Interviewer: The target is an enzyme of heme biosynthesis from Cytophagales, possibly just one domain of it: MNSDRIKLLEQYITDDPDDPFNHYALGLELSKTDKPKAKKIFDDLISKKPEYVPTYYQAALVCLELSLTEQAVVIINQGIIKAKEQTNLKAANELRSLLDELE

The starting nanobody, numbered sequentially along its chain, is: QVQLVESGGGLVQAGGSLRLSCAASGRTSSIAIMGWFRQAPGKERESVAAIRWSSGSTHYADSVKGRFTISRDNSKNTVYLQMNSLKPEDTAVYYCAALTLDSSAPGQVEMYWGQGTQVTVSS

A model of the two together, with the target as the first chain:
């Protein structure tokens, strides 16, 4: 576990709670060791910052690792819509590829 | 992919000042946050100050608030730490750090470190 990274992100979240990067980075680090907590962080990000496209791919992966396949499909489809709205074709394609693997 | 080089450390009397610099090179466009950590002998490394690269928003550890100031020069990819009213307990190796967002799929967050610069505050 990279405690320096977590300490920095937690301190920064206290000072700038509206920056989605800090929450995303913390969720990504926690997804390695505490998937339920990572899921909560990503769910909050989708609710409060739906335009932050990086969240959707990682949130879907955490859901799949928790055997929550239907939630993952919903999240992926939400992410594709947001990525296309921003002309972020790379993110849209990555999300579609993940969706295709779920049939 | 990001290299960090610190400078400005040294020996100073209590009450004095030092200014640390950290220059970043390499894939600097991926930098999201830059900042400073420190580690005293026998202690865990701790966060000191950080700056959000895009907005300039800053954060400080409680132990340095009001005495230390972090700033940046985006044209040189450099952050500075102005350390005033130094105390013996500020003695440590100071490390520059950068947190990056790699936008490849999936977006990965990485942390890079400098080699460290010694700050010694004598009474």
């Amino acid at each position: 576990m990279n405690s320096d990274r977590i300490k920095l992100l937690e301190q920064y979240i206290t000072d700038d709670p509206d920056d989605p990067f800090n929450h995303y980075a913390l969720g990504l680090e926690l997804s390695k060791t505490d998937k339920p907590k990572a899921k909560k962080i990503f769910d909050d990000l989708i609710s409060k910052k739906p335009e932050y496209v990086p969240t959707y791919y990682q949130a879907a992966l955490v859901c799949l690792e928790l055997s929550l396949t239907e939630q993952a499909v919903v999240i992926i489809n939400q992410g594709i819509i947001k990525a296309k709205e921003q002309t972020n074709l790379k993110a849209a394609n990555e999300l579609r590829s993940l969706l295709d693997e779920l049939e | 992919q990001v290299q960090l080089v610190e400078s400005g450390g040294g020996l100073v009397q209590a009450g004095g000042s030092l200014r640390l610099s950290c220059a970043a090179s390499g894939r600097t466009s991926s930098i999201a946050i830059m900042g400073w950590f420190r580690q005293a002998p026998g202690k865990e490394r701790e966060s000191v100050a950080a700056i959000r690269w895009s907005s300039g928003s800053t954060h400080y550890a409680d132990s340095v608030k009001g005495r230390f100031t972090i700033s940046r020069d985006n044209s040189k990819n450099t952050v500075y730490l102005q350390m005033n009213s130094l105390k013996p307990e500020d003695t440590a190796v100071y490390y520059c750090a950068a947190l990056t967002l790699d936008s490849s799929a999936p977006g990965q967050v990485e942390m890079y470190w400098g080699q460290g610069t010694q700050v010694t505050v004598s009474s």

Designer: All structures and binding effects here are computed by a model, not measured.

Interviewer: Ala32, in the binder's CDR1, rests against the target's Phe21. Does the A32W variant show enhanced predicted affinity over the starting design?

Designer: No, greatly diminished. The model cannot place the binder with confidence. Tryptophan is probably too bulky for a spot that alanine fits, and the starting design remains the current lead.

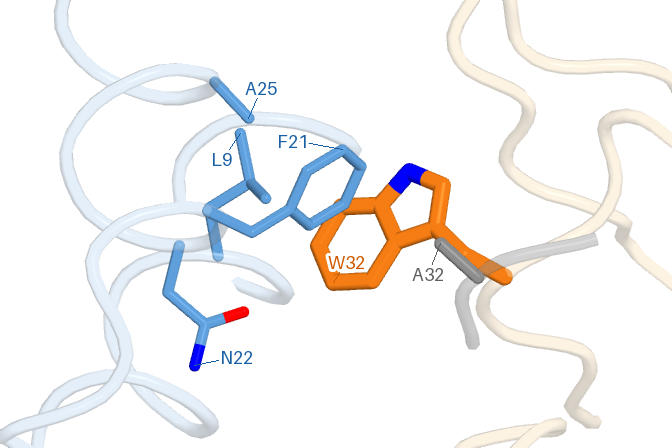
A32W near the target's Leu9, Phe21, Asn22 and Ala25, with the old side chain gray, the new one orange and target residues blue. Here and below, any dashes link polar atoms that lie close in one sampled model; some don't hold up in repeat predictions, and the text doesn't count them.

Interviewer: Val109, in CDR3, touches the target's Phe21, Ala25 and Leu28, and its backbone hydrogen-bonds to Arg5. In what direction, if any, would V109F move predicted binding?

Designer: Downward, so valine stays. No reliable binding arrangement emerges. This hydrophobic patch on the target's helix may have room for a compact side chain but not for a ring.

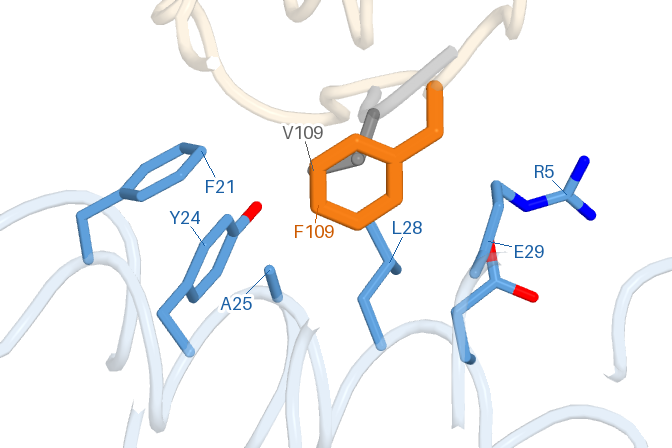
V109F with the target's Arg5, Phe21, Tyr24, Ala25 and Leu28.

Interviewer: Met111, also in CDR3, lies against the target's Arg5. Does M111E improve modelled binding, or is it a liability?

Designer: It improves it, and becomes the current lead. Glu111 forms a salt bridge with Arg5. Elsewhere, the binder gains contacts with the target's Asp16 and Tyr24, while its framework loses salt bridges to Asp4 and Lys7. The new charge pair may help, but the gain could also come from that wider shift.

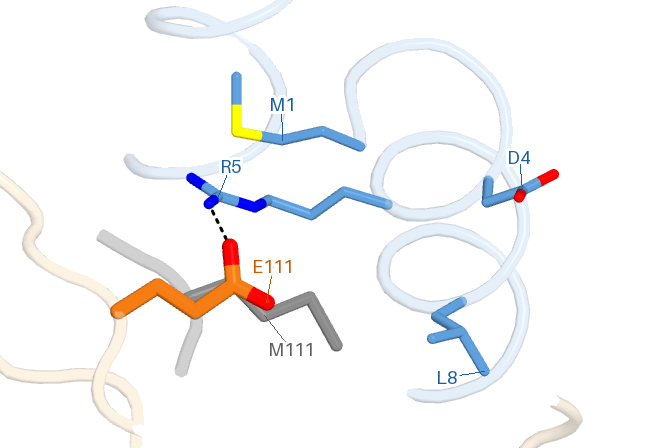
M111E beside the target's Asp4, Arg5 and Leu8.

Interviewer: Pro106, in CDR3, now touches the target's Glu94. Is P106V predicted to have higher affinity than the current lead?

Designer: No, comparable, so it isn't kept. Val106 meets the target's Tyr57 and makes backbone hydrogen bonds to Tyr24 and Gln58, while the binder's Ser55 and Ser57 let go of Asp16. The gains and losses may cancel.

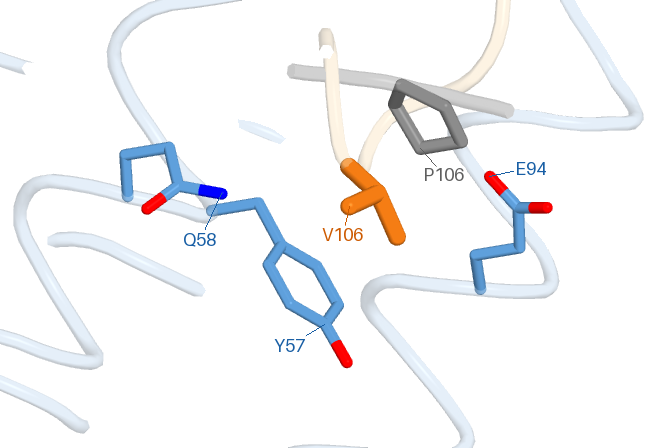
P106V with the target's Tyr57, Gln58 and Glu94.

Interviewer: Ser104, in the same loop, sits against the target's Lys90. Which way, if at all, would S104R move computed binding?

Designer: Downward, and serine is retained. The model is unsure how this variant docks. A long, positively charged side chain beside a lysine could bring both repulsion and crowding.

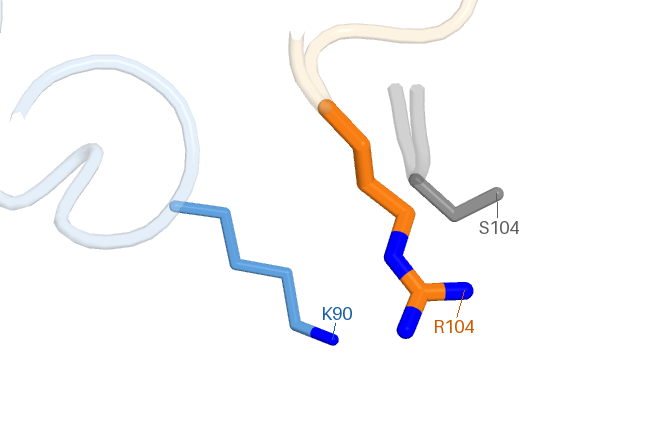
S104R next to the target's Lys90.

Interviewer: The binder's Glu111 has its salt bridge with the target's Arg5. Is E111L expected to help binding, or is it a liability?

Designer: It's a large liability, with no dependable placement of the binder, so glutamate stays. Losing the charge is unlikely to be the whole reason, since the starting design has an uncharged methionine here. Leucine's branched shape may also fit poorly beside Arg5.

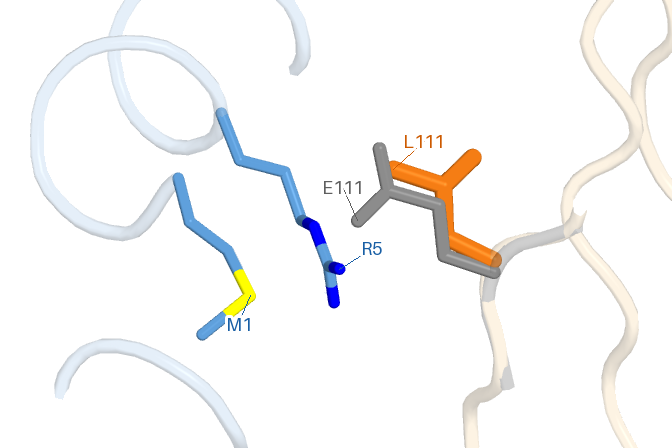
E111L, laid onto the earlier design's pose, with the target's Met1 and Arg5.

Interviewer: Back to the binder's Pro106, against the target's Glu94. Does P106R show enhanced predicted affinity?

Designer: Yes, greatly enhanced, and this is now the current lead. Arg106 lies along the target's Tyr57 and hydrogen-bonds to it, with backbone hydrogen bonds to Tyr24 and Gln58. Valine makes those backbone bonds too, without a benefit, so the larger side chain's fuller engagement of Tyr57 is the likelier explanation.

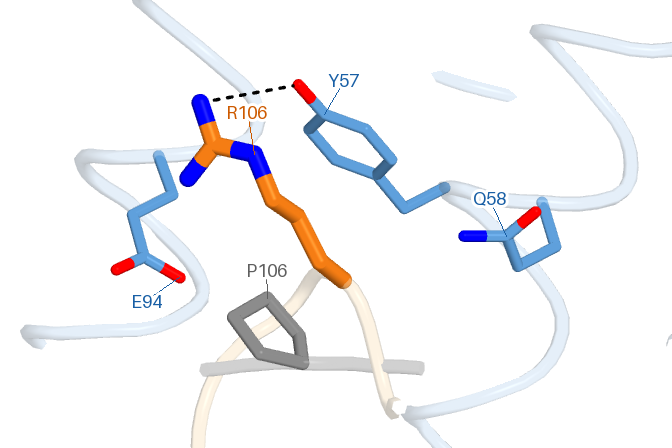
P106R with the target's Tyr57, Gln58 and Glu94.

Interviewer: Leu101, in CDR3, contacts the rings of the target's Phe21 and Tyr24. In what direction, if any, would L101I shift modelled binding?

Designer: Downward, so leucine stays. Ile101 keeps both rings and also reaches the target's Pro54, but the binder loses contacts with Leu8 and Asp16. Branching closer to the backbone may seat the loop differently, though the contacts alone don't settle it.

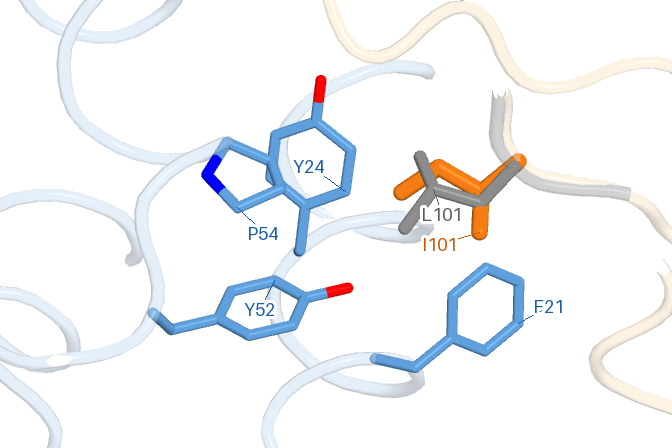
L101I among the target's Phe21, Tyr24, Tyr52 and Pro54.

Interviewer: Ile33, in CDR1, touches the target's Tyr12 and Phe21. Does I33A improve predicted binding, or hurt it?

Designer: It hurts, and is dropped. Ala33 only grazes Tyr12 and no longer reaches Phe21. The binder's Arg52 picks up contact with Phe21, but that apparently cannot replace a substantial side chain against these aromatic rings.

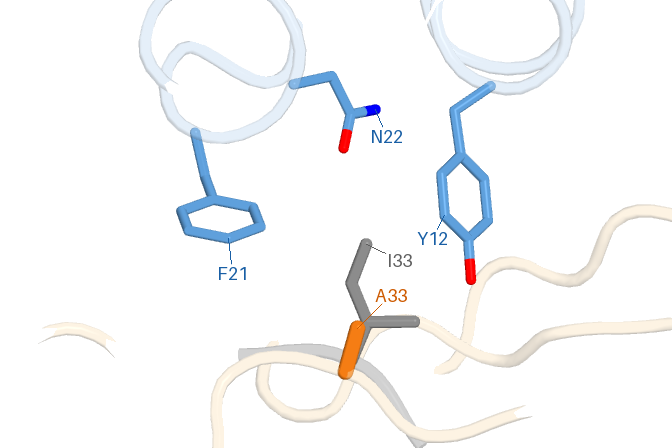
I33A with the target's Tyr12, Phe21 and Asn22.

Interviewer: The backbone of Gly107, in CDR3, hydrogen-bonds to the target's Tyr24. Is G107P expected to bind more tightly than the current lead?

Designer: No, predicted affinity is sharply diminished, and the model finds no convincing complex. Proline has no backbone amide hydrogen and cannot adopt many of glycine's conformations, so it probably disrupts the loop where it meets Tyr24. Glycine stays.

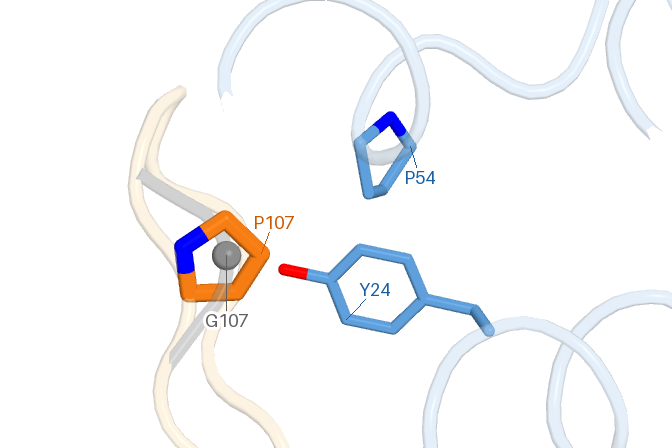
G107P near the target's Tyr24 and Pro54.

Interviewer: Again the binder's Ile33, against the target's Tyr12 and Phe21. Where, if anywhere, would I33Y move computed binding?

Designer: Strongly upward, making it the current lead. Tyr33 keeps both aromatic neighbours and also reaches the target's Asn22, with a hydrogen bond. The binder's Arg52 gains contact with Phe21, while Ser55 and Ser57 lose Asp16. A ring with a polar tip seems well suited to aromatic residues that have an asparagine beside them.

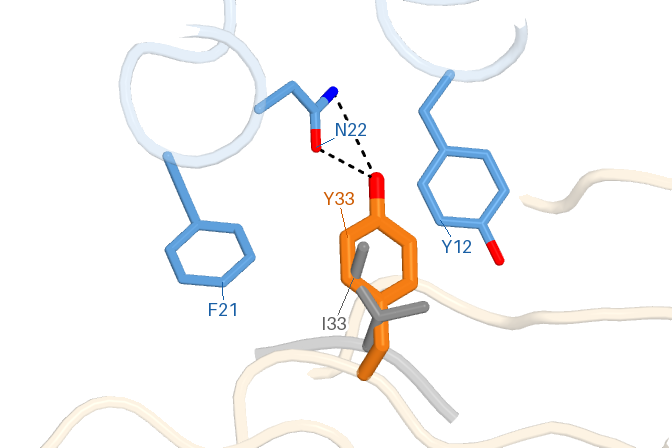
I33Y with the target's Tyr12, Phe21 and Asn22.

Interviewer: The binder's Leu101 still touches the target's Phe21 and Tyr24. Does L101H improve modelled binding, or is it a liability?

Designer: It's a liability, and isn't kept. His101 holds both rings, adds the target's Pro54 and hydrogen-bonds to its Tyr52, but the binder's Arg106 loses its hydrogen bond to Tyr57. A polar ring may suit this largely hydrophobic spot less well than leucine, despite its wider reach.

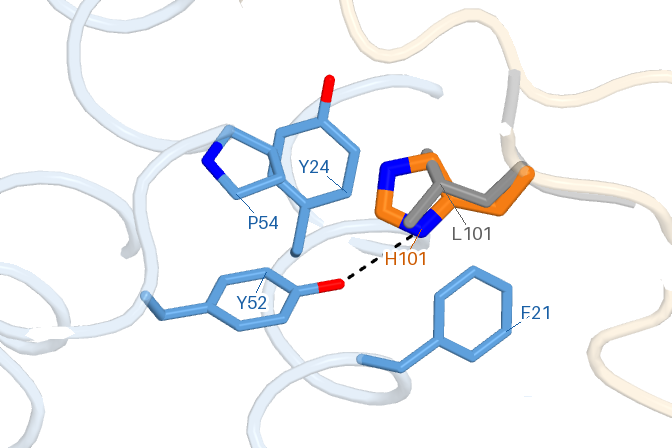
L101H among the target's Phe21, Tyr24, Tyr52 and Pro54.

Interviewer: With the same leucine against the target's Phe21 and Tyr24, does L101A show enhanced predicted affinity?

Designer: No, diminished. Ala101 keeps Phe21 but falls short of Tyr24. Together with isoleucine and histidine, this suggests that leucine's size, shape and hydrophobicity all matter, and it stays.

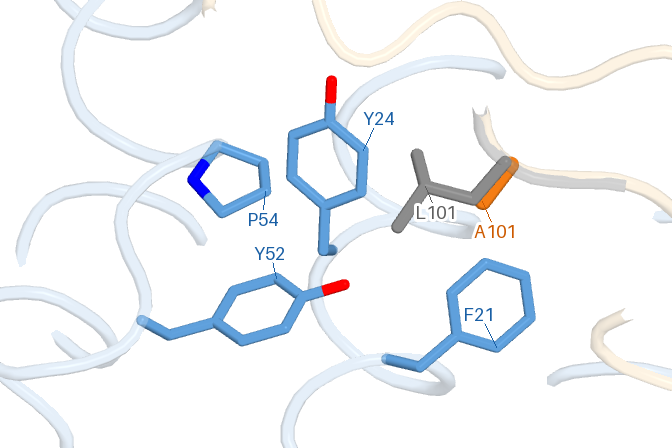
L101A with the target's Phe21, Tyr24, Tyr52 and Pro54.

Interviewer: The binder's Ser104 now just brushes the target's Glu94. In what direction, if any, would S104N move predicted binding?

Designer: No direction; it stays put, and so does the current lead. Asn104 makes only glancing contact with the target's Lys90 and Glu94. This looks like an edge position that accepts a modest neutral side chain, though not arginine.

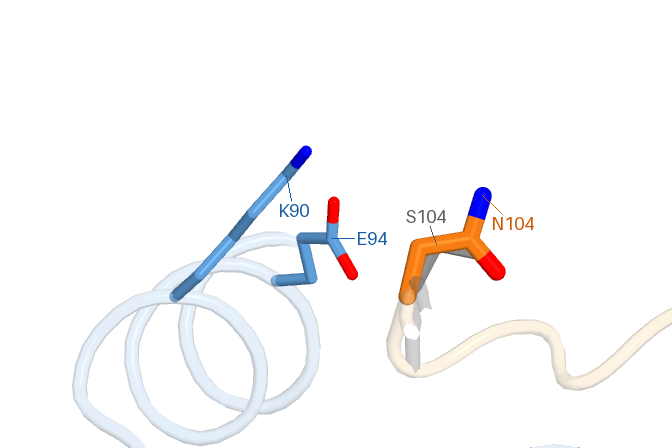
S104N beside the target's Lys90 and Glu94.

Interviewer: The binder's Arg106 lies along the target's Tyr57 and hydrogen-bonds to it, while its backbone bonds to Tyr24 and Gln58. Is R106Y expected to improve binding, or to be a liability?

Designer: Neither; it's neutral, and arginine is retained. Tyr106 rests against Tyr57 and Glu94 and keeps the backbone bond to Gln58, without the other hydrogen bonds. So neither those bonds nor the positive charge seems essential. What arginine and tyrosine share is a large side chain that can cover Tyr57.

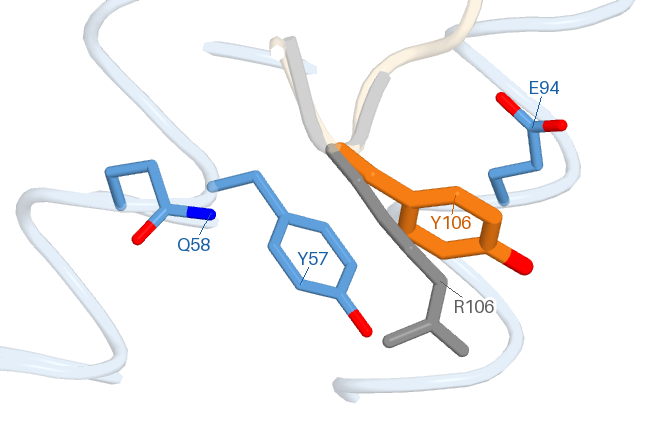
R106Y with the target's Tyr57, Gln58 and Glu94.

Interviewer: E111M restores the binder's original residue in place of the glutamate paired with the target's Arg5. Is its predicted affinity enhanced over the current lead?

Designer: No, comparable, so Glu111 stays. Met111 only skims the target's Arg5 and Leu8. Glutamate's earlier advantage doesn't show here, perhaps because Tyr33 and Arg106 now secure the interface. The salt bridge appears dispensable in this setting.

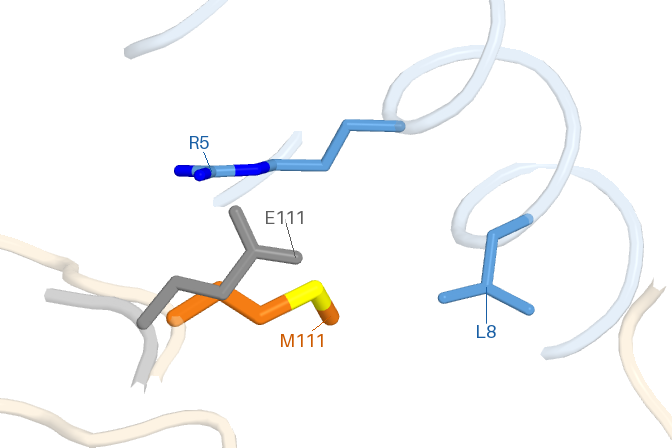
E111M near the target's Arg5 and Leu8.

Interviewer: Ala50, in CDR2, touches the target's Tyr12. Which way, if at all, would A50Y move modelled binding?

Designer: Neither way, and alanine is kept. Tyr50 holds on to Tyr12 and hydrogen-bonds to the target's Asp15, but the binder's His59 loses those same interactions. Although Val109 also gains contacts with the target's Arg5 and Ala25, the tyrosine seems mostly to take over the histidine's job.

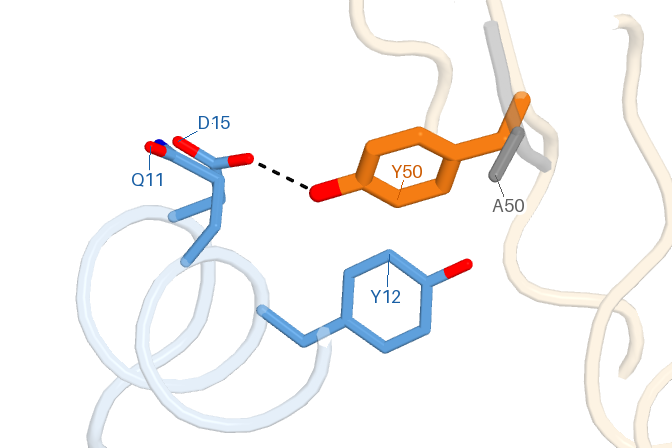
A50Y with the target's Gln11, Tyr12 and Asp15.

Interviewer: The binder's Ala32 still rests against the target's Phe21. Does A32F improve computed binding, or is it a liability?

Designer: It's a large liability, and is dropped. Phe32 does touch Phe21, and the binder's Ser103 gains a hydrogen bond to the target's Lys90, but the binder's Arg52 loses contact with Phe21. Those changes hardly account for so large a fall. Given the tryptophan result, crowding around Phe21 is a plausible cause.

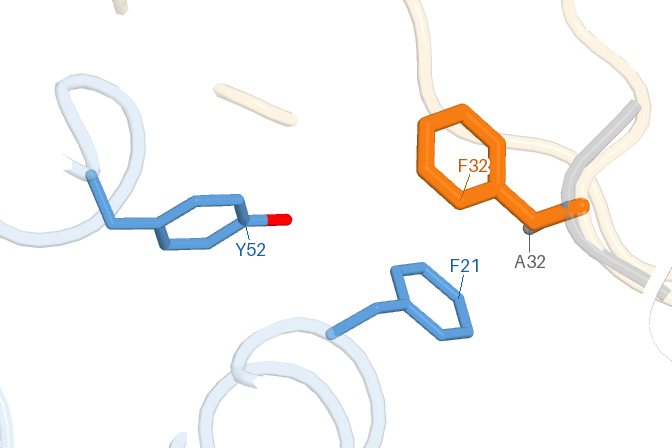
A32F with the target's Phe21 and Tyr52.

Interviewer: E111D shortens the binder's glutamate that pairs with the target's Arg5. Does this variant show enhanced predicted affinity?

Designer: No, comparable, so glutamate remains. Asp111 keeps the salt bridge, and the binder's Val109 gains a backbone hydrogen bond to Arg5. Either acid can apparently reach the flexible arginine.

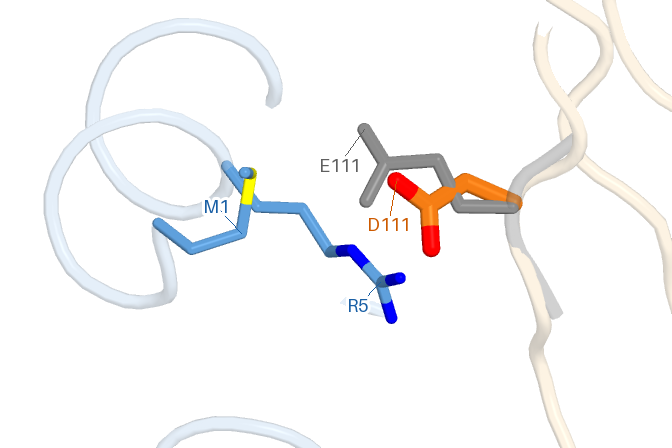
E111D beside the target's Met1 and Arg5.

Interviewer: Which design comes out best overall?

Designer: The one carrying I33Y/P106R/M111E. It is predicted to bind far better than the starting nanobody, and the model is confident about its interface. Its sequence is: QVQLVESGGGLVQAGGSLRLSCAASGRTSSIAYMGWFRQAPGKERESVAAIRWSSGSTHYADSVKGRFTISRDNSKNTVYLQMNSLKPEDTAVYYCAALTLDSSARGQVEEYWGQGTQVTVSS

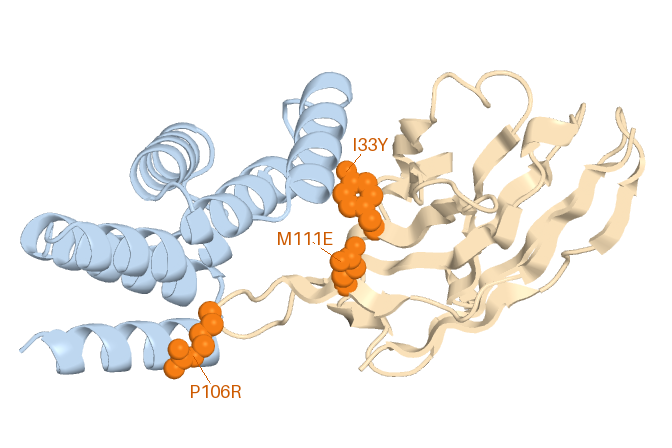
The whole final complex, with the target pale blue, the binder pale orange and the side chains that differ from the start as orange spheres.

Interviewer: What does this target want from a binder?

Designer: The predictions favor a close fit around the target's Phe21 and its aromatic neighbours, Tyr12 and Tyr24. On the binder, that means a small alanine at 32, a tyrosine at 33 that also reaches the target's Asn22, leucine at 101 and a compact valine at 109. The binder's Leu99 and Arg52 touch Phe21 as well, although neither is varied here.

They also favor a large side chain at binder position 106, arginine or tyrosine, against the target's Tyr57, followed by glycine at 107, whose backbone bonds to Tyr24. An acid at binder position 111 pairs with the target's Arg5, though methionine does about as well once Tyr33 and Arg106 are present. Binder positions 50 and 104 allow some variation, with no predicted gain.

The changes to avoid in the binder, on these predictions, are bulky rings at 32 or 109, proline at 107, leucine at 111, arginine at 104 beside the target's Lys90, shrinking position 33, and swapping Leu101 for isoleucine, histidine or alanine. Touching more of the target is not enough by itself: the modelled gains seem to come when a side chain's shape and chemistry both suit its neighbours.